# An antibody Fv against a Luteimonas STAS domain

The antibody covered a surface of helices, strands and loops on a STAS domain-containing protein from Luteimonas. Its heavy chain (HC) lay mainly against the helices and neighboring loops, and its light chain (LC) reached the amino terminus.

Target: MAVATLDRDLGIEASGALKTALAAHLHAPSVELDAGGVERVHTAGLQVLLAWWQARESAGRQTRWSGCSETLRSAAATLGLATALGLDGLDDTHTHNGEQPS

Starting Fv: VH: EVQLQESGPGLVKPSETLSLTCTVSGDSIRSSYLNWIRQPPGRALEWMGYINRRGLTFYSLSLRSRITISRDTSKNQYSLRLSSVTAADTAMYYCALQENGPFYKYYWGQGTTVTVSS VL: DIVLTQSPSSLSASVGDRVTITCRASESDPGDEPIDVHWFQQKPGKAPKLLIYLTSRLQSGVPSRFSGSGSGTDFTLTISSLQPEDFATYYCQQFDITPYTFGQGTKLEIK

This is the structural model for those sequences.
């Protein structure tokens, strides 16, 4: 099992570094993504992540989250990419607590 | 709590199509992989195939020409169709759901027996 | 296809014994990334239950006497001190490279 830890900054300037980091794991049978530390997200970074994620899915490879920051989840939701990145289940679990006593 | 329940006819005639449904309850279908797994009486588990969250399907080589897995998200249901069945397809059939999240979650249905007999 | 071969096919052991079951994959991933296996316990008439995932990670609620290890093509499930409730058939599964496959099973009988 391979672990890919995403950098704090997924901005425009970081997209090349992100692509290179993800390419190292493109063909791994199983990858855990740790994005708990992501603090800044740009559309270009999400597009790199999406392309990589979908290439793995098309090859029948397993990709799962071990952590995902609220910043990344919110950015993906705003751009309509939450379902495509496997984040809608995680986001749904957190957003429903606002309606319940806790 | 996610619960899975297989349903469908328990008896299917040879050469016909076996058709089963897996109903997911207790939670919505999420970013997950739904597997179909069977077990002939007294024998090992056999993975048949899965459908991922994008609706892409992957099948075992031995069944690829006869199997279709599909889903209906509006009904929280997944379907298995296996065409041209023979007695060798007699088995307990399970659906199993793997969720994509920070903790590995793997849910099995209780299974349903299908007998292929004339 | 990756064929998983379990050894032994069956065994008998006494309460308190240390039991080791092996699972050997016919090949590893062509890249440098190793495959992983999951271990399931199945009792008669019941659906399988996940014990160990990703080779060595203990599933929540599973007793700590169960452990997994391995690398490359060789994997083991160990029960450190066998209990009466551990009577079952054990399966390894690879869930990394399609088509996914199960081992043929190891039946554990307790005397």
């Amino acid at each position: 099992m391979a672990v890919a830890t995403l950098d704090r900054d997924l901005g425009i300037e970081a997209s090349g570094a992100l692509k290179t980091a993800l390419a190292a794991h493109l063909h791994a049978p199983s990858v855990e993504l740790d994005a708990g530390g992501v603090e800044r997200v740009h559309t270009a970074g999400l597009q790199v992540l999406l392309a990589w994620w979908q290439a793995r899915e098309s090859a029948g490879r397993q990709t799962r989250w071990s952590g995902c920051s609220e910043t990344l989840r919110s950015a993906a939701a705003t751009l309509g990419l939450a379902t495509a990145l496997g984040l809608d289940g995680l986001d749904d679990t957190h957003t429903h607590n606002g309606e319940q006593p806790s | 709590e996610v619960q899975l329940q297989e349903s469908g006819p328990g008896l299917v005639k040879p050469s016909e199509t076996l058709s089963l449904t897996c109903t997911v309850s207790g939670d919505s279908i999420r970013s997950s992989y739904l597997n179909w797994i069977r077990q002939p009486p007294g024998r090992a588990l056999e993975w048949m195939g899965y459908i991922n969250r994008r609706g892409l399907t992957f099948y075992s080589l031995s069944l690829r020409s006869r199997i279709t897995i599909s889903r209906d998200t509006s009904k929280n249901q997944y379907s298995l169709r296996l065409s041209s069945v023979t007695a060798a397809d007699t088995a307990m059939y399970y659906c199993a759901l793997q969720e994509n999240g920070p903790f590995y979650k793997y849910y099995w249905g209780q299974g349903t027996t299908v007998t292929v007999s004339s | 296809d990756i064929v998983l071969t379990q050894s032994p096919s069956s065994l008998s052991a006494s309460v308190g014994d240390r039991v080791t079951i092996t699972c050997r994959a016919s090949e590893s991933d062509p890249g440098d990334e190793p495959i992983d296996v999951h271990w399931f316990q199945q009792k008669p008439g019941k659906a399988p239950k996940l014990l160990i995932y990703l080779t060595s990670r203990l599933q929540s609620g599973v007793p700590s006497r169960f452990s997994g290890s391995g690398s490359g093509t060789d994997f083991t499930l160990t029960i450190s001190s066998l209990q009466p409730e551990d009577f079952a058939t054990y399966y390894c599964q690879q869930f990394d490279i399609t088509p996914y496959t199960f081992g043929q099973g190891t039946k554990l009988e307790i005397k």

All structures and all changes in binding were judged computationally, not measured. Numbering is sequential along each chain, and residues without an HC or LC label belong to the target. Each round mutated the baseline, the best design up to that point.

## Q62 and the heavy-chain loops

Round 1 compared HC Y33K/LC Y100F with the starting design, and the computed outcome was positive for binding. HC Y33 had rested against Q62, whereas lysine hydrogen-bonded to it. LC F100, lacking a hydroxyl, exchanged bonds to Q62 and the G60 backbone for packing against Q62. The pose shifted, and the glutamine's new pair of partners may have suited it better. Both mutations were kept.

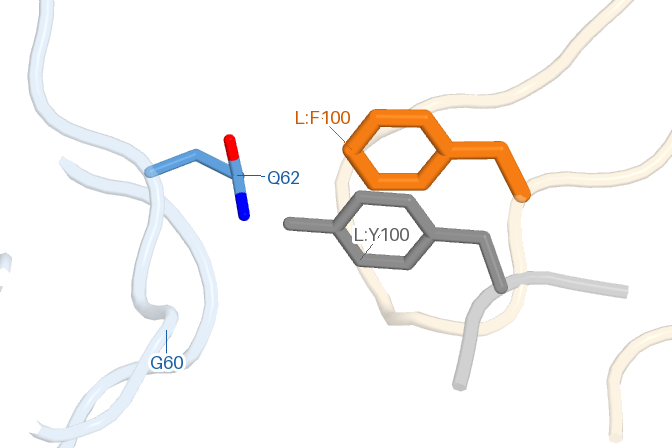
LC Y100F near target G60 and Q62, with the old side chain gray, the new one orange and target residues blue. Throughout, dashed lines are the polar contacts of just the one model drawn; the discussion ignores those that don't recur across predictions.

In round 2, the HC L56N/G101N variant was predicted to bind more strongly. HC N56 lay against S58 as leucine had, plausibly a better polar match. HC G101 in CDR-H3 had only grazed W65, but asparagine reached L90. Hydrogen bonds also appeared from HC S31 to D88 and from HC N52 to the E57 backbone. The pair joined the baseline.

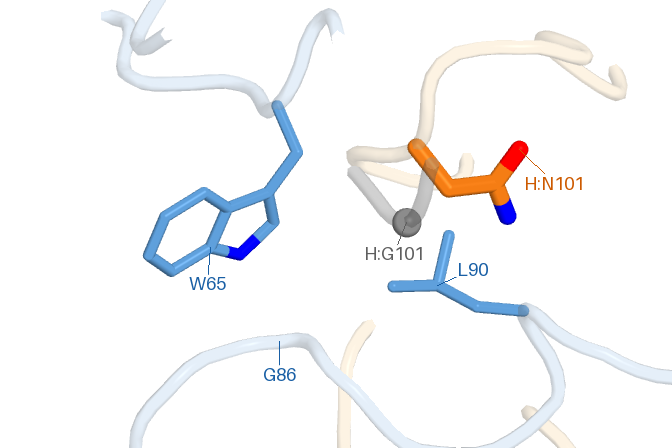
HC G101N near target W65, G86 and L90.

HC S31V/F58S, in round 3, appeared strongly unfavorable to predicted binding. Valine could not preserve the bond from HC S31 to D88, and serine could not cover A59 and G60 as HC F58 had. Neither held a steady contact, and the pose moved.

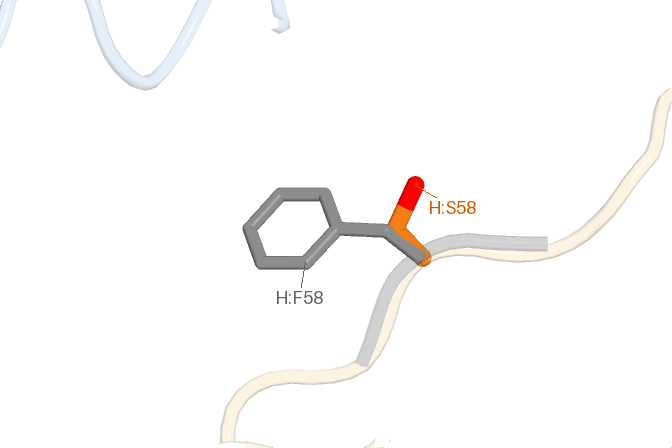
HC F58S, with the old binder laid onto the new pose and no target residue close enough to draw.

## The light-chain edge and the A59–G60 turn

For LC E33L/R57L in round 4, the computed outcome was sharply negative, with no reliable pose. LC E33 had lain against A2, and LC R57 had formed a salt bridge with E32. Leucine cannot pair with a carboxylate, a plausible but unisolated cause.

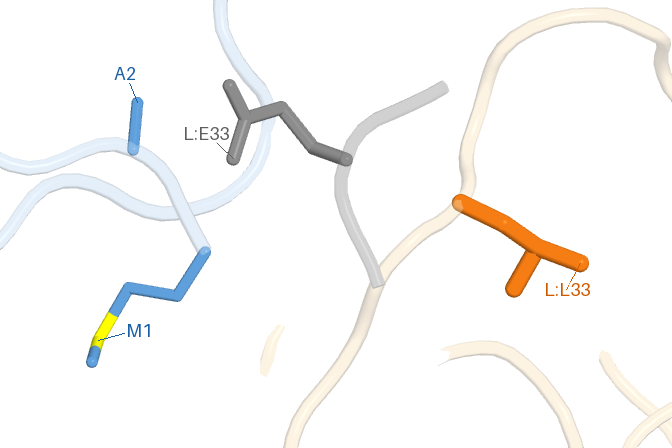
LC E33L laid onto the earlier pose, near target M1 and A2.

The HC F58T/LC D96S variant of round 5 was predicted to bind far more weakly. The phenyl ring over A59 and G60 and the aspartate against S30 both became small hydroxyl-bearing residues. The complex could not be modelled confidently, so their new contacts were unknown.

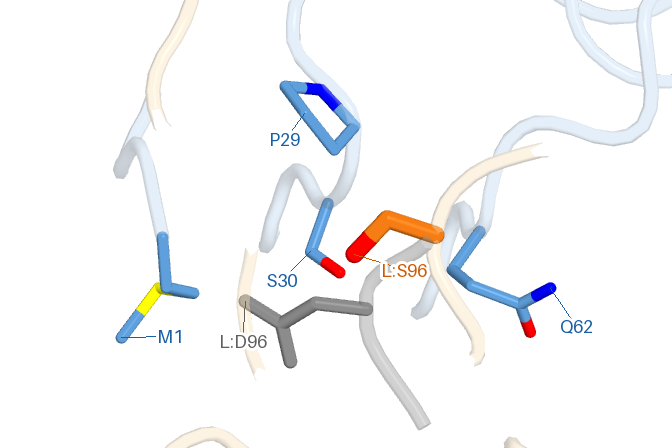
LC D96S near target M1, P29, S30 and Q62.

In round 6, HC F58T/P102N seemed highly unfavorable in the model and yielded no dependable pose. Besides removing the ring, it replaced a proline that had nestled against W65, S66 and L90 and perhaps stiffened CDR-H3.

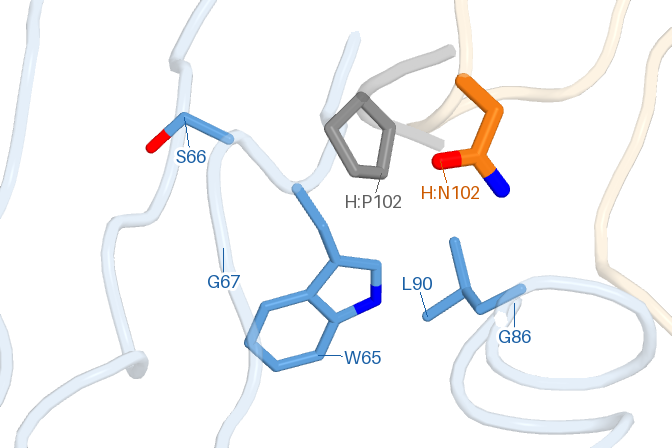
HC P102N laid onto the earlier pose, near target W65, S66, G67, G86 and L90.

## The helix face and the CDR-L3 contacts

Round 7 set HC R54K/LC D96L against the baseline, with a strongly negative computed outcome. HC K54 kept arginine's contact with E57 but not Q54, while LC L96 touched P29 as well as S30. These modest differences hardly explained the decline, though hydrogen bonds from HC Y50 to Q62 and LC D29 to the M1 backbone also disappeared.

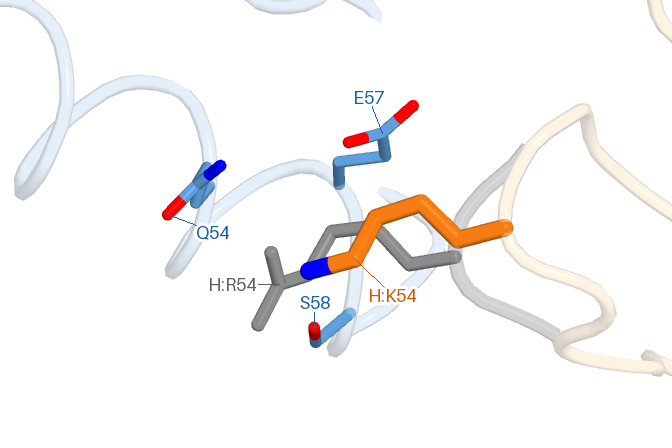
HC R54K near target Q54, E57 and S58.

The round 8 variant, HC Y104I/LC F95T, was predicted to bind more strongly. HC position 104 remained marginal to R64, while LC T95 gave up phenylalanine's packing on R64 and only brushed Q62. HC N100 and HC N101 gained hydrogen bonds to R64 and the W65 backbone, respectively. Removing aromatic bulk may have let CDR-H3 settle against this strand. Both mutations were carried forward.

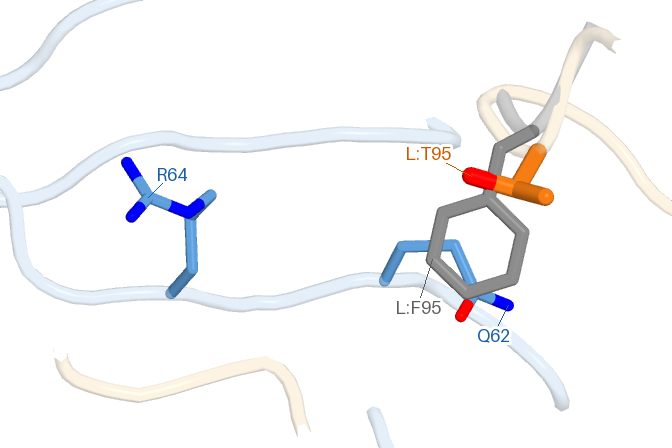
LC F95T near target Q62 and R64.

LC T95I/D96S appeared unfavorable to modelled binding in round 9. Isoleucine remained at the fringe of Q62, and serine only skimmed P29, S30 and Q62. Losing aspartate's firmer contact with S30 may have mattered, and a new salt bridge from HC R53 to E57 did not compensate.

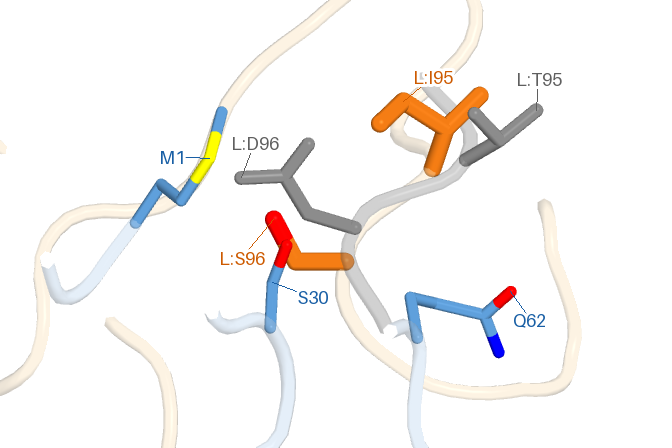
LC T95I/D96S near target M1, S30 and Q62.

## The D88 loop and the rim of Q62

In round 10, the computed outcome for HC R30L/N56M was negative. HC L30 touched T83 as well as D88, and HC M56 stayed against S58, but the HC S31 and HC N52 hydrogen bonds were lost. Hydrocarbon may have suited acidic D88 less well than arginine had.

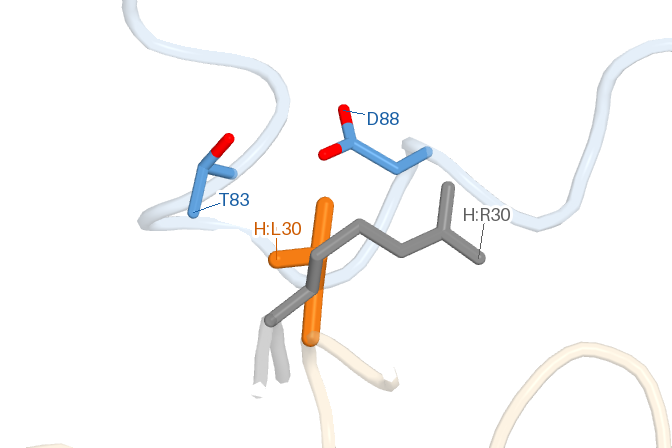
HC R30L near target T83 and D88.

The HC K33H/LC I35M variant of round 11 was predicted to bind about as well as the baseline, which was retained. Histidine preserved the bond to Q62, suggesting that hydrogen bonding mattered more here than a full positive charge. LC M35 lost only a glancing contact with M1.

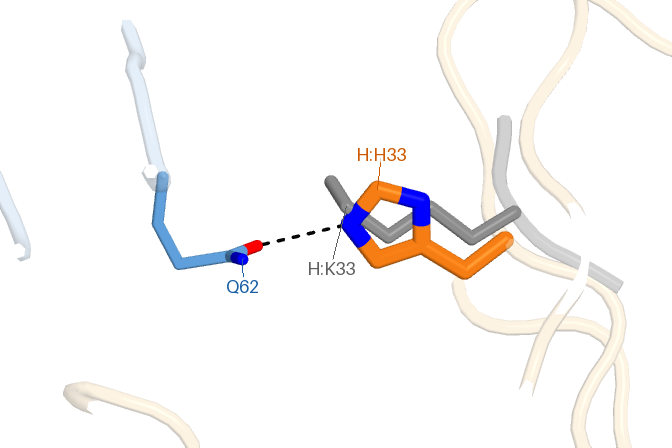
HC K33H near target Q62.

In round 12, HC R54P/LC T98L seemed inconsequential for predicted binding. Proline touched E57 but not Q54, and leucine settled on G60, which threonine had barely reached. Arginine was thus dispensable in this pairing, casting suspicion on LC D96L in round 7.

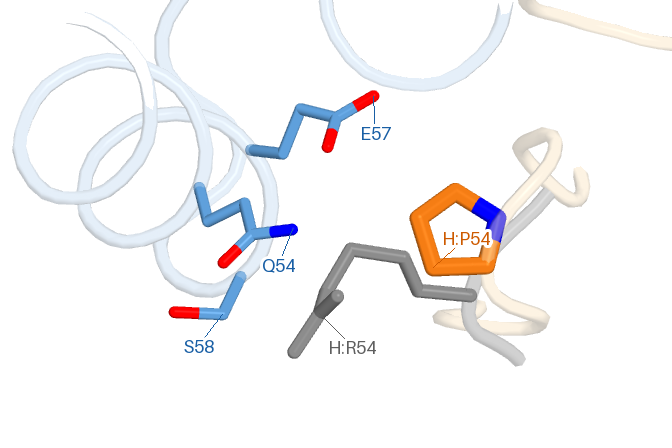
HC R54P near target Q54, E57 and S58.

Round 13 tested HC Y50E/LC D36N, and the computed outcome was negative. Shorter than tyrosine, HC E50 lost the hydrogen bond to Q62 and made no stable contact. LC position 36 stayed peripheral to M1, making the tyrosine the likelier loss.

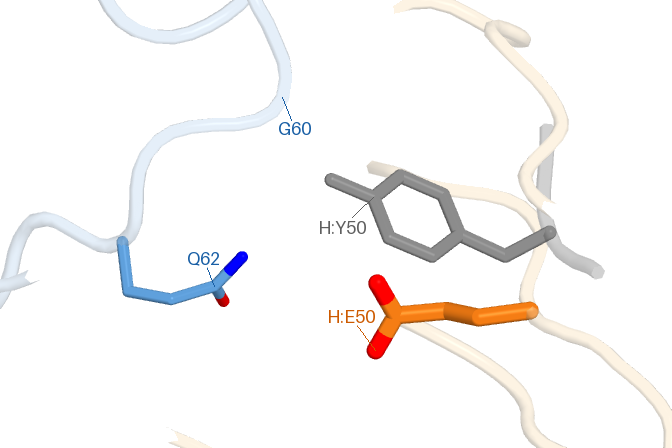
HC Y50E near target G60 and Q62.

The LC D36V/T98L variant in round 14 was expected to bind much as the baseline did, and was not adopted. Valine packed against M1 and leucine against G60, where the original residues had scarcely touched. Extra hydrophobic contact here apparently added little.

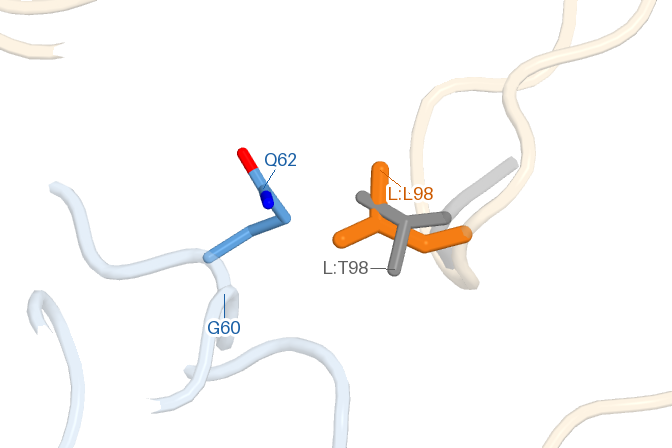
LC T98L near target G60 and Q62.

## The R64 strand and the helix ends

HC N100T/LC T95F appeared unfavorable to computed binding in round 15. HC T100 lost the backbone hydrogen bond to R64, and the restored LC F95 pressed against Q62. This fitted the idea that CDR-H3 needed room along the strand, although either mutation could have been responsible.

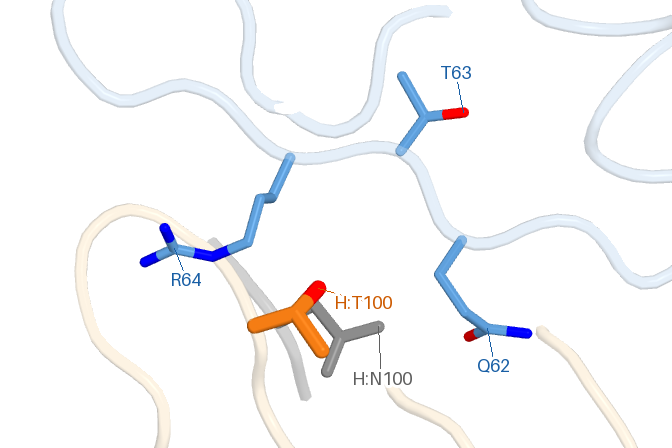
HC N100T near target Q62, T63 and R64.

For HC R53Y/N56Q in round 16, the computed outcome was essentially flat. Tyrosine extended arginine's T83 contact to A84 and bonded to its backbone, while glutamine added a bond to S58. Lost contacts from HC N52 and HC R54 to E57 may have offset these gains, and the baseline stood.

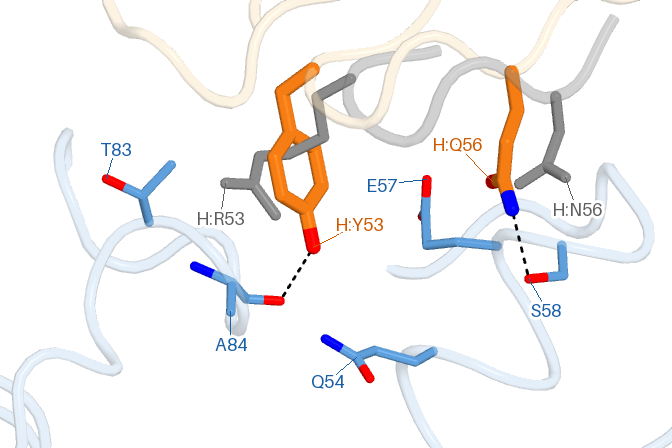
HC R53Y/N56Q near target Q54, E57, S58, T83 and A84.

In round 17, the HC F58L/LC P34L variant was predicted to bind far more weakly. LC L34 kept proline's main-chain bond with M1, but HC L58 left A59, barely reached G60, and the pose shifted. Hydrophobicity alone apparently could not replace a flat ring over these small residues.

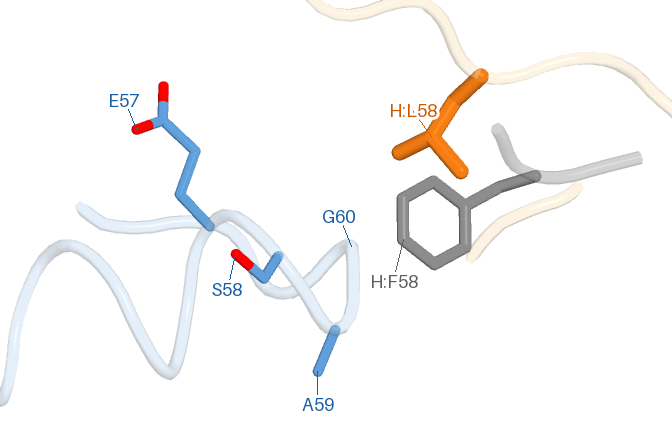
HC F58L near target E57, S58, A59 and G60.

## The whole interface

The best design came from round 8 and carried HC Y33K/L56N/G101N/Y104I with LC F95T/Y100F. It was predicted to bind far better than the start, in a confidently modelled pose.

Final Fv: VH: EVQLQESGPGLVKPSETLSLTCTVSGDSIRSSKLNWIRQPPGRALEWMGYINRRGNTFYSLSLRSRITISRDTSKNQYSLRLSSVTAADTAMYYCALQENNPFIKYYWGQGTTVTVSS VL: DIVLTQSPSSLSASVGDRVTITCRASESDPGDEPIDVHWFQQKPGKAPKLLIYLTSRLQSGVPSRFSGSGSGTDFTLTISSLQPEDFATYYCQQTDITPFTFGQGTKLEIK

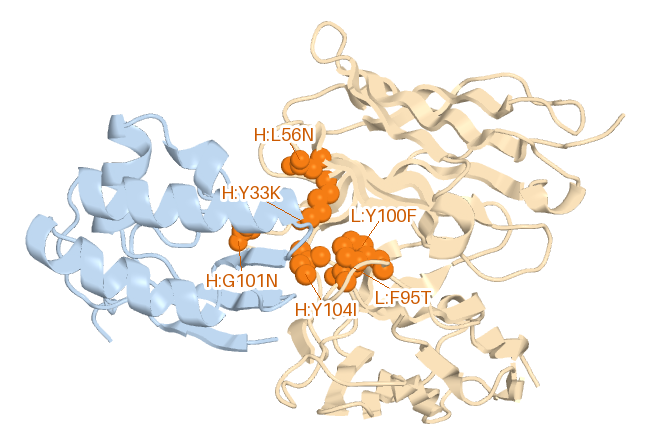
The final complex, with the target pale blue, the binder pale orange and side chains that differ from the start as orange spheres.

Because mutations came in pairs, individual preferences remained inferences. The predictions favored phenylalanine at HC 58 over A59 and G60, as every variant replacing it fared far worse. Around Q62, they favored hydrogen bonds from HC Y50 and from lysine or histidine at HC 33, with LC F100 packed alongside. Along R64, W65 and L90, they favored HC N100, N101 and P102, with threonine at LC 95 and isoleucine at HC 104 in place of aromatics.

At the edges, the predictions favored polar or charged partners: HC R30 and S31 at D88, an amide at HC 56 beside S58, LC D96 at S30, LC E33 near the amino terminus and LC R57 opposite E32. They argued against making these positions hydrophobic, shrinking HC F58 or placing glutamate at HC 50. HC 53 and 54 and LC 35, 36 and 98 tolerated some substitutions, but added packing there brought no predicted gain.